Refining a nanobody against a PucR family regulator

The binder covers a largely helical surface of a PucR family transcriptional regulator from Rubrobacter, where nonpolar side chains lie between charged ones. All structures and outcomes here are computed, not measured.

The target, possibly a single domain of the protein: MSPEPQDLDRLLGDLGGSEVLDGFAALISPLERYDREHNSDLAKTLRVYFESNANASEAAQRLYLHRNSLNYRLLRVQSITGLDLGDPKAKLALQLGLLRATERDRANEPQHPQQVAGNGDRNSQG

The starting nanobody: QVQLVESGGGLVQVGGSLRLSCVVSGSISSLFLMGWYRQAPGKRREMVADILPGGTTEYAGSVKGRFTISRDNAKKTSYLQMNNVKPEDTGVYYCRLVSLGLYWGQGTQVTVSS

Folding the sequences together gives this model.
């Protein structure tokens, strides 16, 4: 007997809004810092990669990248995080981090014209 | 069973230095993020420093340039070198591990005195 997909989705949805995942979001923060400092899209690349079922060719297509450019970005992700994208446990931890980071970004979206000043610079508790 | 044990806390004079250690024991297959948090009386627990397996670090603004986190993956240990300590650094320091779970140590007291 297999669990129904909506049971997992419900669990992950509940966790996505939980401060429990702040620890996992900390795995993503160095990628987000790198992206700000280098005007790059490593965090977005990783998110699209997982949304593509970890299929590099599909992720490259969705990002309008050559496959070699996608692979270079994924190597950079591994270098910065020190996590192996071939390790199922590391992939799960990163996906939990992305789930939390996405929810925090959604909660911080402005409801009026975006200010030019930088977004939140306050470090939240973990 | 996974346990995180801090050591190295104590009394330190303003401007002084102290080194905290955290050893992870027990059966755990992944040591993703190791870090340190602190809690002063009446305040929320706050992040101090994080370190990823490859050595990438993150620091709270209040400690940047004064504190250094490091890790020894073979010994399952993280270290927090606290230099030029200030009275506001007083608090209980907690080791934190991110694996497929979140694990906390019991804390070690750091008291900065003039």
């Amino acid at each position: 007997m297999s669990p129904e997909p909506q049971d997992l989705d419900r669990l992950l949805g509940d966790l996505g809004g939980s401060e429990v995942l702040d620890g996992f979001a900390a795995l993503i923060s160095p990628l987000e810092r790198y992206d700000r400092e280098h005007n790059s899209d490593l965090a977005k690349t990783l998110r699209v990669y997982f949304e593509s079922n970890a299929n590099a060719s599909e992720a490259a297509q969705r990002l309008y990248l050559h496959r070699n450019s996608l692979n270079y970005r994924l190597l950079r992700v591994q270098s910065i995080t020190g996590l192996d994208l071939g390790d199922p446990k590391a992939k799960l931890a990163l996906q939990l981090g992305l789930l939390r980071a996405t929810e925090r970004d959604r909660a911080n979206e402005p409801q009026h014209p975006q200010q030019v000043a930088g977004n939140g610079d306050r470090n939240s508790q973990g | 069973q996974v346990q995180l044990v801090e050591s190295g806390g104590g009394l330190v004079q303003v401007g002084g230095s102290l080194r905290l250690s955290c050893v992870v024991s027990g059966s755990i297959s992944s040591l993703f993020l190791m870090g340190w948090y602190r809690q002063a009386p009446g305040k929320r627990r706050e992040m101090v420093a994080d370190i990823l397996p490859g050595g990438t670090t993150e620091y709270a603004g209040s400690v940047k340039g004064r504190f250094t986190i490091s890790r020894d993956n073979a010994k399952k240990t993280s270290y927090l070198q606290m230099n030029n300590v200030k009275p506001e650094d007083t608090g209980v320091y907690y080791c934190r591990l991110v694996s497929l779970g979140l694990y906390w140590g019991q804390g070690t007291q750091v008291t900065v005195s003039s």

Numbering is sequential along each chain. The surface takes in the target's G23 to R33, I80 to L83, and K89 to A93. Replacements are always in the binder, and each variant is made from and compared with the current lead, initially the starting nanobody.

R96S shortens a CDR3 arginine that only grazes the target's G23. Per the model, R96S probably impairs recognition of the target severely. No reliable pose emerges. So faint a contact cannot explain this, and the arginine may instead support the binder's loops.

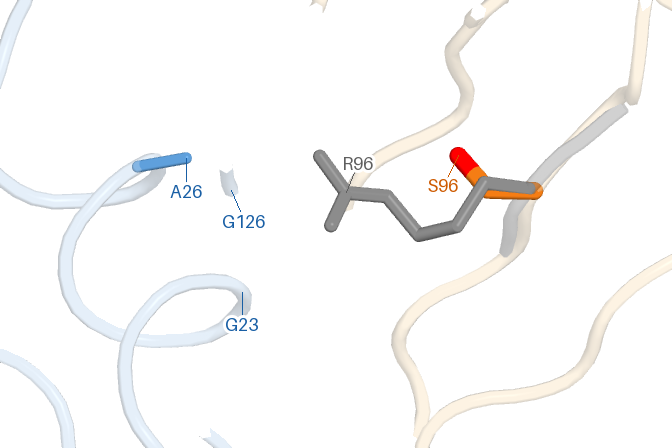
R96S overlaid on the lead's pose near target G23 and A26, with the old side chain gray, the new one orange and target residues blue. The close-ups each come from a single predicted structure, whose polar contacts are dashed; the text goes by what most predictions agree on, which may be fewer bonds.

P53L replaces a CDR2 proline resting on the target's G82 and L83. For this variant, the predicted binding affinity improves, and it becomes the current lead. Leucine keeps only G82, while binder S29 loses its hydrogen bond to target K89 and binder L52 leaves target L27. The contacts do not explain the gain.

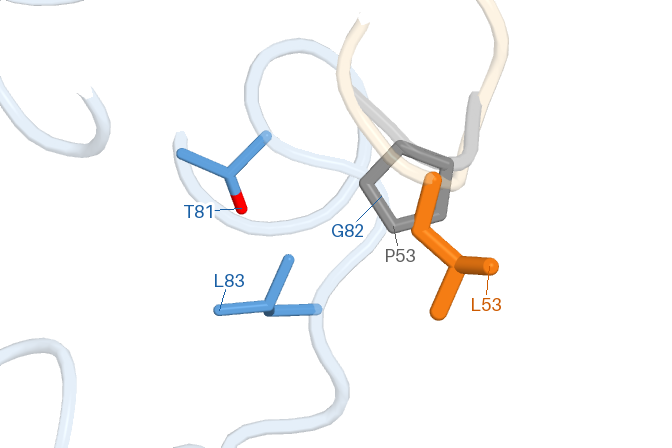
P53L beside target T81, G82 and L83.

S30R+G54V enlarges a CDR1 serine brushing target K89 and a CDR2 glycine brushing target T81 and G82. This form of the binder is predicted to grip far less tightly. Its placement is uncertain. Arginine might repel the lysine, or valine might crowd the target's backbone.

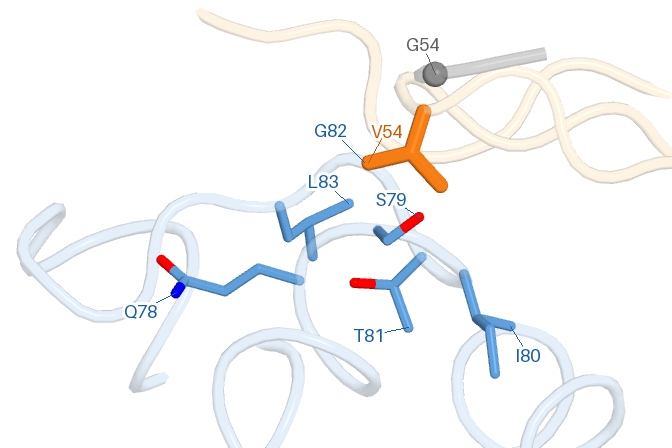
G54V overlaid on the lead's pose near target I80, T81 and G82.

L53A+G54L+E58D+L100A alters L53 on target G82, G54 near T81, E58 in a salt bridge with R33, and CDR3's L100 on K89 and L92. The computed effect on binding is unfavorable. The pose shifts: A53 has no steady partner, D58 hydrogen-bonds to target Y34, and L54 and A100 merely skim target Y72 and D84, respectively. Losing both the salt bridge and nonpolar packing plausibly loosens the original fit.

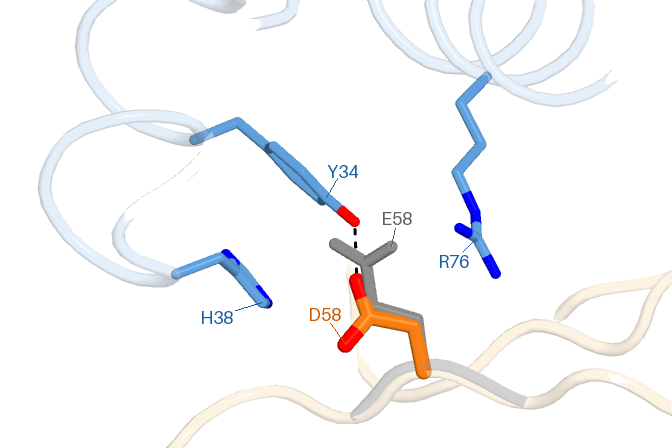
E58D near target Y34, H38 and R76, with the old binder overlaid on the new pose.

F32H+L102Q changes a CDR1 ring lying against target L83, K89, A90 and A93, and a CDR3 leucine on target G23 and F24. The pair is expected to weaken the complex greatly. No dependable pose forms, perhaps because both put polar groups against mostly nonpolar surface.

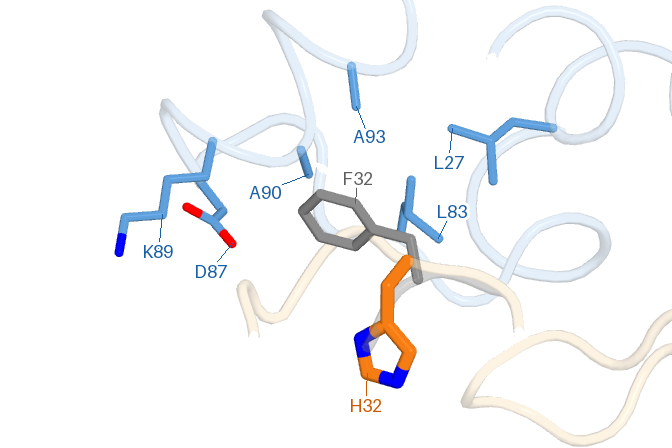
F32H overlaid on the lead's pose among target L83, K89, A90 and A93.

S30Y+L100W+G101N+L102F adds bulk at S30 and L100, both by target K89, and at G101 and L102, both by target F24. The variant probably binds much less strongly. The model cannot place it with confidence, and the larger side chains together may overfill the space.

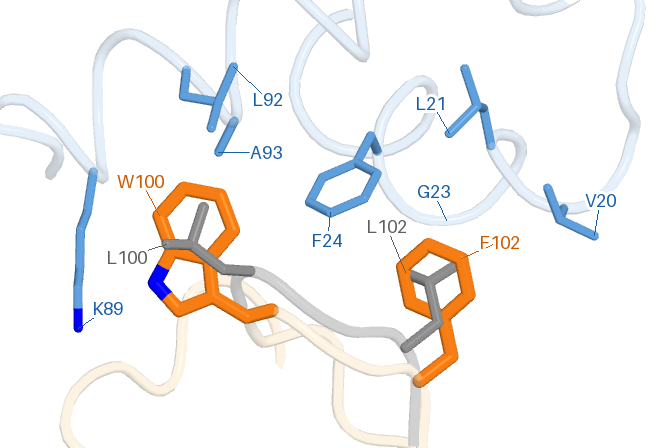
L100W and L102F near target F24, K89 and L92.

L33P+V98A+S99T+L102W changes CDR1's L33, on target A26 and L27, and three CDR3 residues around target F24, of which V98 also meets G23 and L27. Per the model, recognition probably suffers badly. The pose is unresolved. Proline could distort CDR1 and alanine could leave a gap, but the effects cannot be separated.

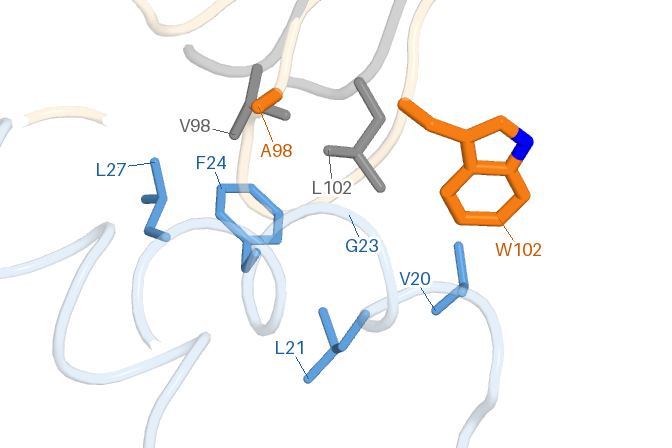
L102W and V98A overlaid on the lead's pose near target G23, F24 and L27.

L33T alone changes the leucine on target A26 and L27. For the L33T variant, the predicted affinity declines sharply. No convincing complex results. Threonine is shorter and carries a hydroxyl, which these nonpolar side chains cannot hydrogen-bond with.

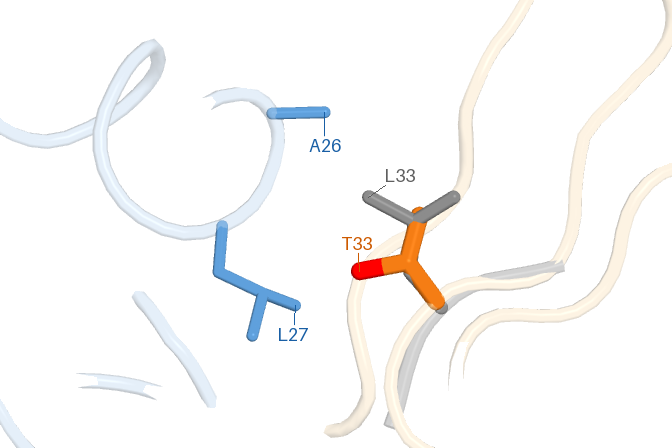
L33T overlaid on the lead's pose beside target A26 and L27.

S29G+S30F+T57I+S99Y replaces two serines grazing target K89, a CDR2 threonine whose backbone hydrogen-bonds to target R33, and a serine grazing target F24 and A93. This form is expected to grip far less tightly. It finds no settled position, possibly because the new rings lack room.

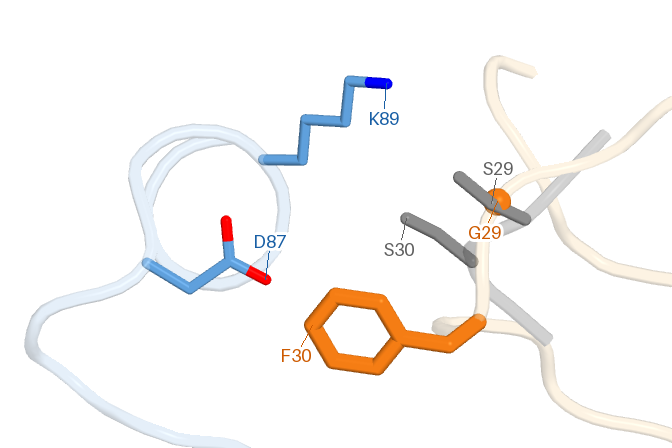
S30F and S29G overlaid on the lead's pose near target D87 and K89.

T57G removes the side chain of that same threonine, whose backbone meets target R33. The model's call on binding is unfavorable. The hydrogen bond survives and binder L52 regains target L27, but binder T56 stops packing against target I80. A more flexible CDR2 may hold T56 less well.

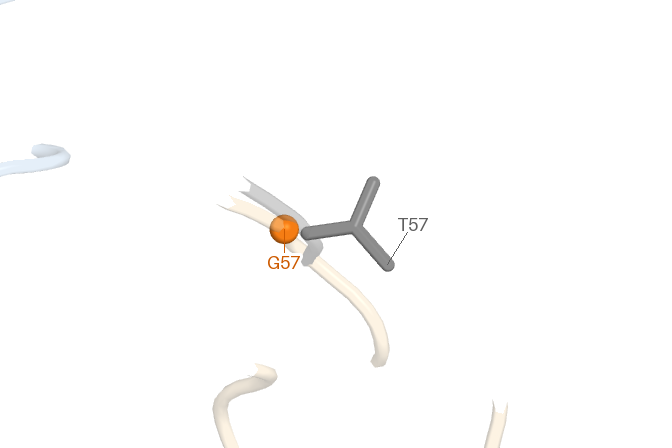
T57G, with no target residue close enough to be drawn.

L31I+L53P+G54A+L100F changes L31, which has no steady partner, L53 on target G82, G54 near T81, and L100 on K89 and L92. The set is expected to strengthen the complex, and it becomes the current lead. I31 still lacks a partner, the restored proline reaches target L83 again, and A54 makes a backbone-to-backbone hydrogen bond with target T81. F100 adds target F24 and A93 to the leucine's contacts. Binder L52 regains target L27, while V98 leaves it and L102 stops packing on G23 and F24. The broad ring and the new hydrogen bond are plausible contributors, though neither is tested alone.

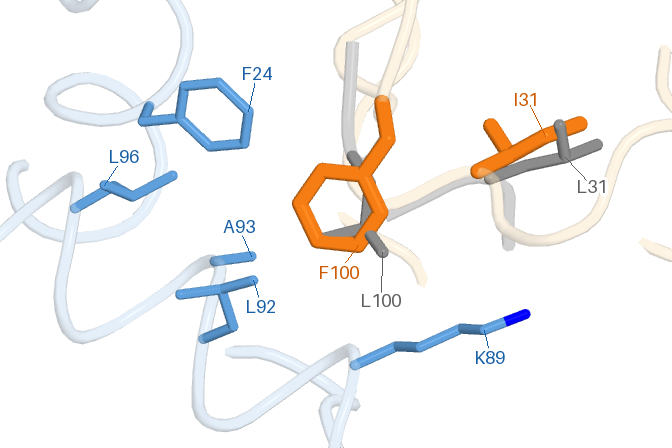
L100F and L31I, with target F24, K89, L92 and A93.

L33V+F100M alters the leucine on target A26 and L27 and the ring on target F24, K89, L92 and A93. The variant probably binds far less strongly. No trustworthy pose appears. Flexible methionine may substitute poorly for a flat ring, although valine could also contribute.

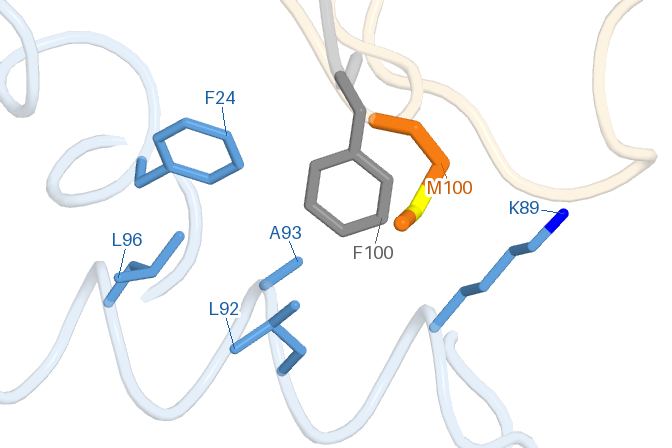
F100M overlaid on the lead's pose near target F24, K89 and L92.

S30N+L33V pairs the same shortening of L33 with a change to the serine grazing target K89. Per the model, S30N+L33V probably enhances recognition, making it the current lead. N30 packs against target K89, and V33 keeps target A26 and L27. Valine is thus acceptable here, which casts suspicion on F100M in the previous variant. Since valine and threonine have similar shapes, polarity was the likelier problem with L33T.

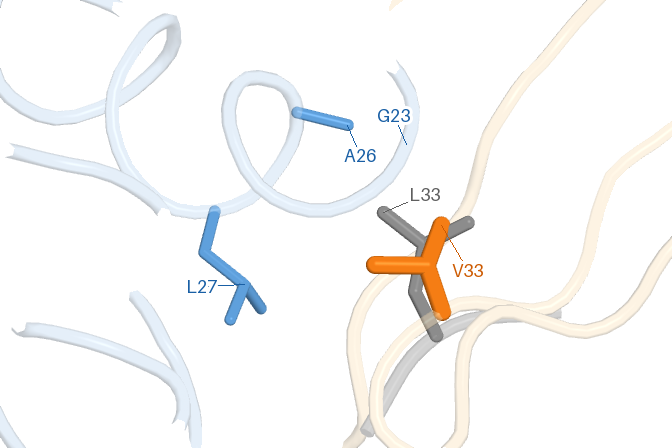
L33V beside target G23, A26 and L27.

F32Y adds a hydroxyl to the ring now enclosed by target F24, L27, L83, K89 and A93. The predicted affinity declines steeply. No stable placement is found, suggesting that this pocket has neither room nor a partner for the hydroxyl.

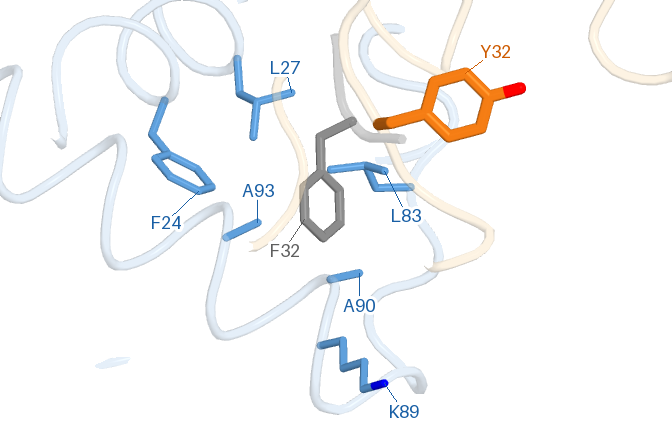
F32Y overlaid on the lead's pose among target F24, L27, L83 and A93.

D50Y+L52Q+R96G+F100I changes CDR2's D50, grazing target A26, and L52, on L27, P30 and T81, along with R96 near G23 and F100 on F24, K89 and L92. This form is modelled to grip much less tightly. Its pose is undetermined. Lost nonpolar packing and the missing arginine are both possible causes.

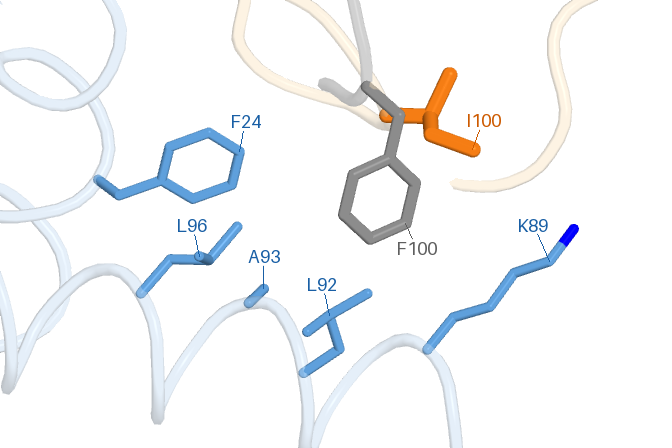
F100I overlaid on the lead's pose near target F24, K89 and L92.

P53V+R96T replaces the proline on target G82 and the arginine by target G23. The computed verdict on binding is strongly unfavorable. V53 keeps G82, and T96 has no steady contact. Binder F32 trades target F24 and L27 for A90, and N30 leaves K89, although binder D50 and L102 gain packing on A26 and G23, respectively. The rearrangement fits a supporting role for R96 without proving it.

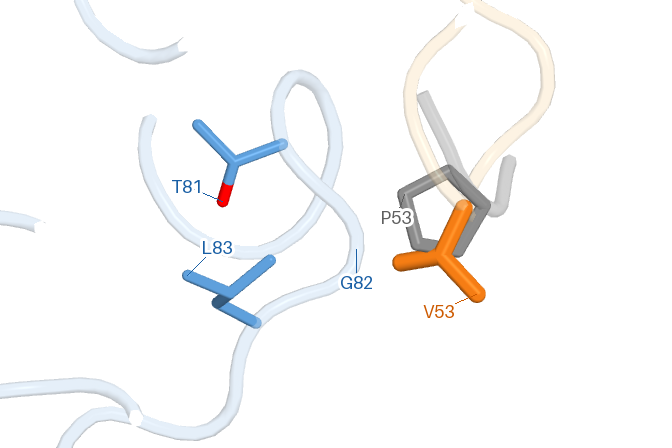
P53V near target T81, G82 and L83, with the old binder overlaid on the new pose.

F32Y+D50L+R96T+F100L changes both rings that touch target F24 and K89, plus the charged residues near target A26 and G23. It is expected to weaken the complex greatly. No credible pose remains, and F32Y, already harmful alone, could be reason enough.

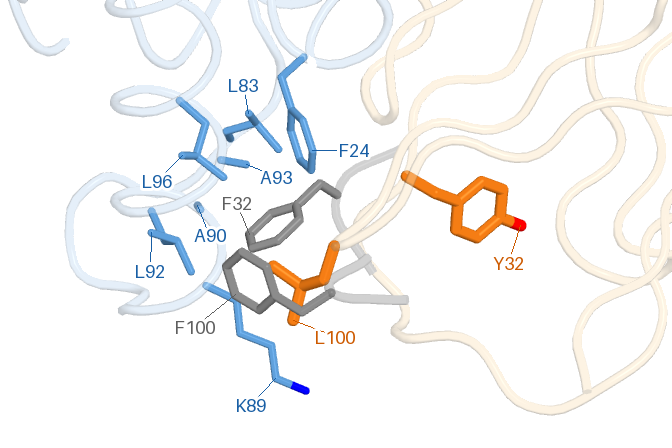
F32Y and F100L near target F24, L83, K89 and L92.

The best design carries S30N+L31I+L33V+G54A+L100F, with position 53 back at proline. It has a confidently modelled interface and is predicted to bind far better than the start.

Its sequence: QVQLVESGGGLVQVGGSLRLSCVVSGSISNIFVMGWYRQAPGKRREMVADILPAGTTEYAGSVKGRFTISRDNAKKTSYLQMNNVKPEDTGVYYCRLVSFGLYWGQGTQVTVSS

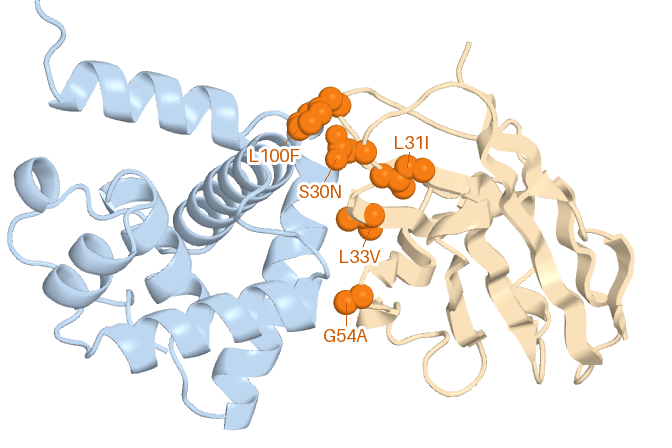
The final complex, with the target pale blue, the binder pale orange and side chains that differ from the start as orange spheres.

The predictions favor a nonpolar center: phenylalanine at binder position 32 against target F24, L27, L83 and A93, and another at 100 against F24, K89 and L92. Around them sit valine or leucine at 33 on target A26 and L27, L52 on L27 and P30, and V98 on G23 and F24.

At the rim, they favor a modest side chain such as asparagine at 30 beside target K89, proline or leucine at 53, and a small residue at 54 next to the backbone of target T81. Binder T56 holds target I80, while the T57 backbone and the E58 carboxylate engage target R33. Many of these preferences come from combined replacements and remain tentative. The clearest things to avoid, according to the single replacements, are tyrosine at 32, threonine at 33, glycine at 57, and serine in place of R96, despite how little that arginine touches the target.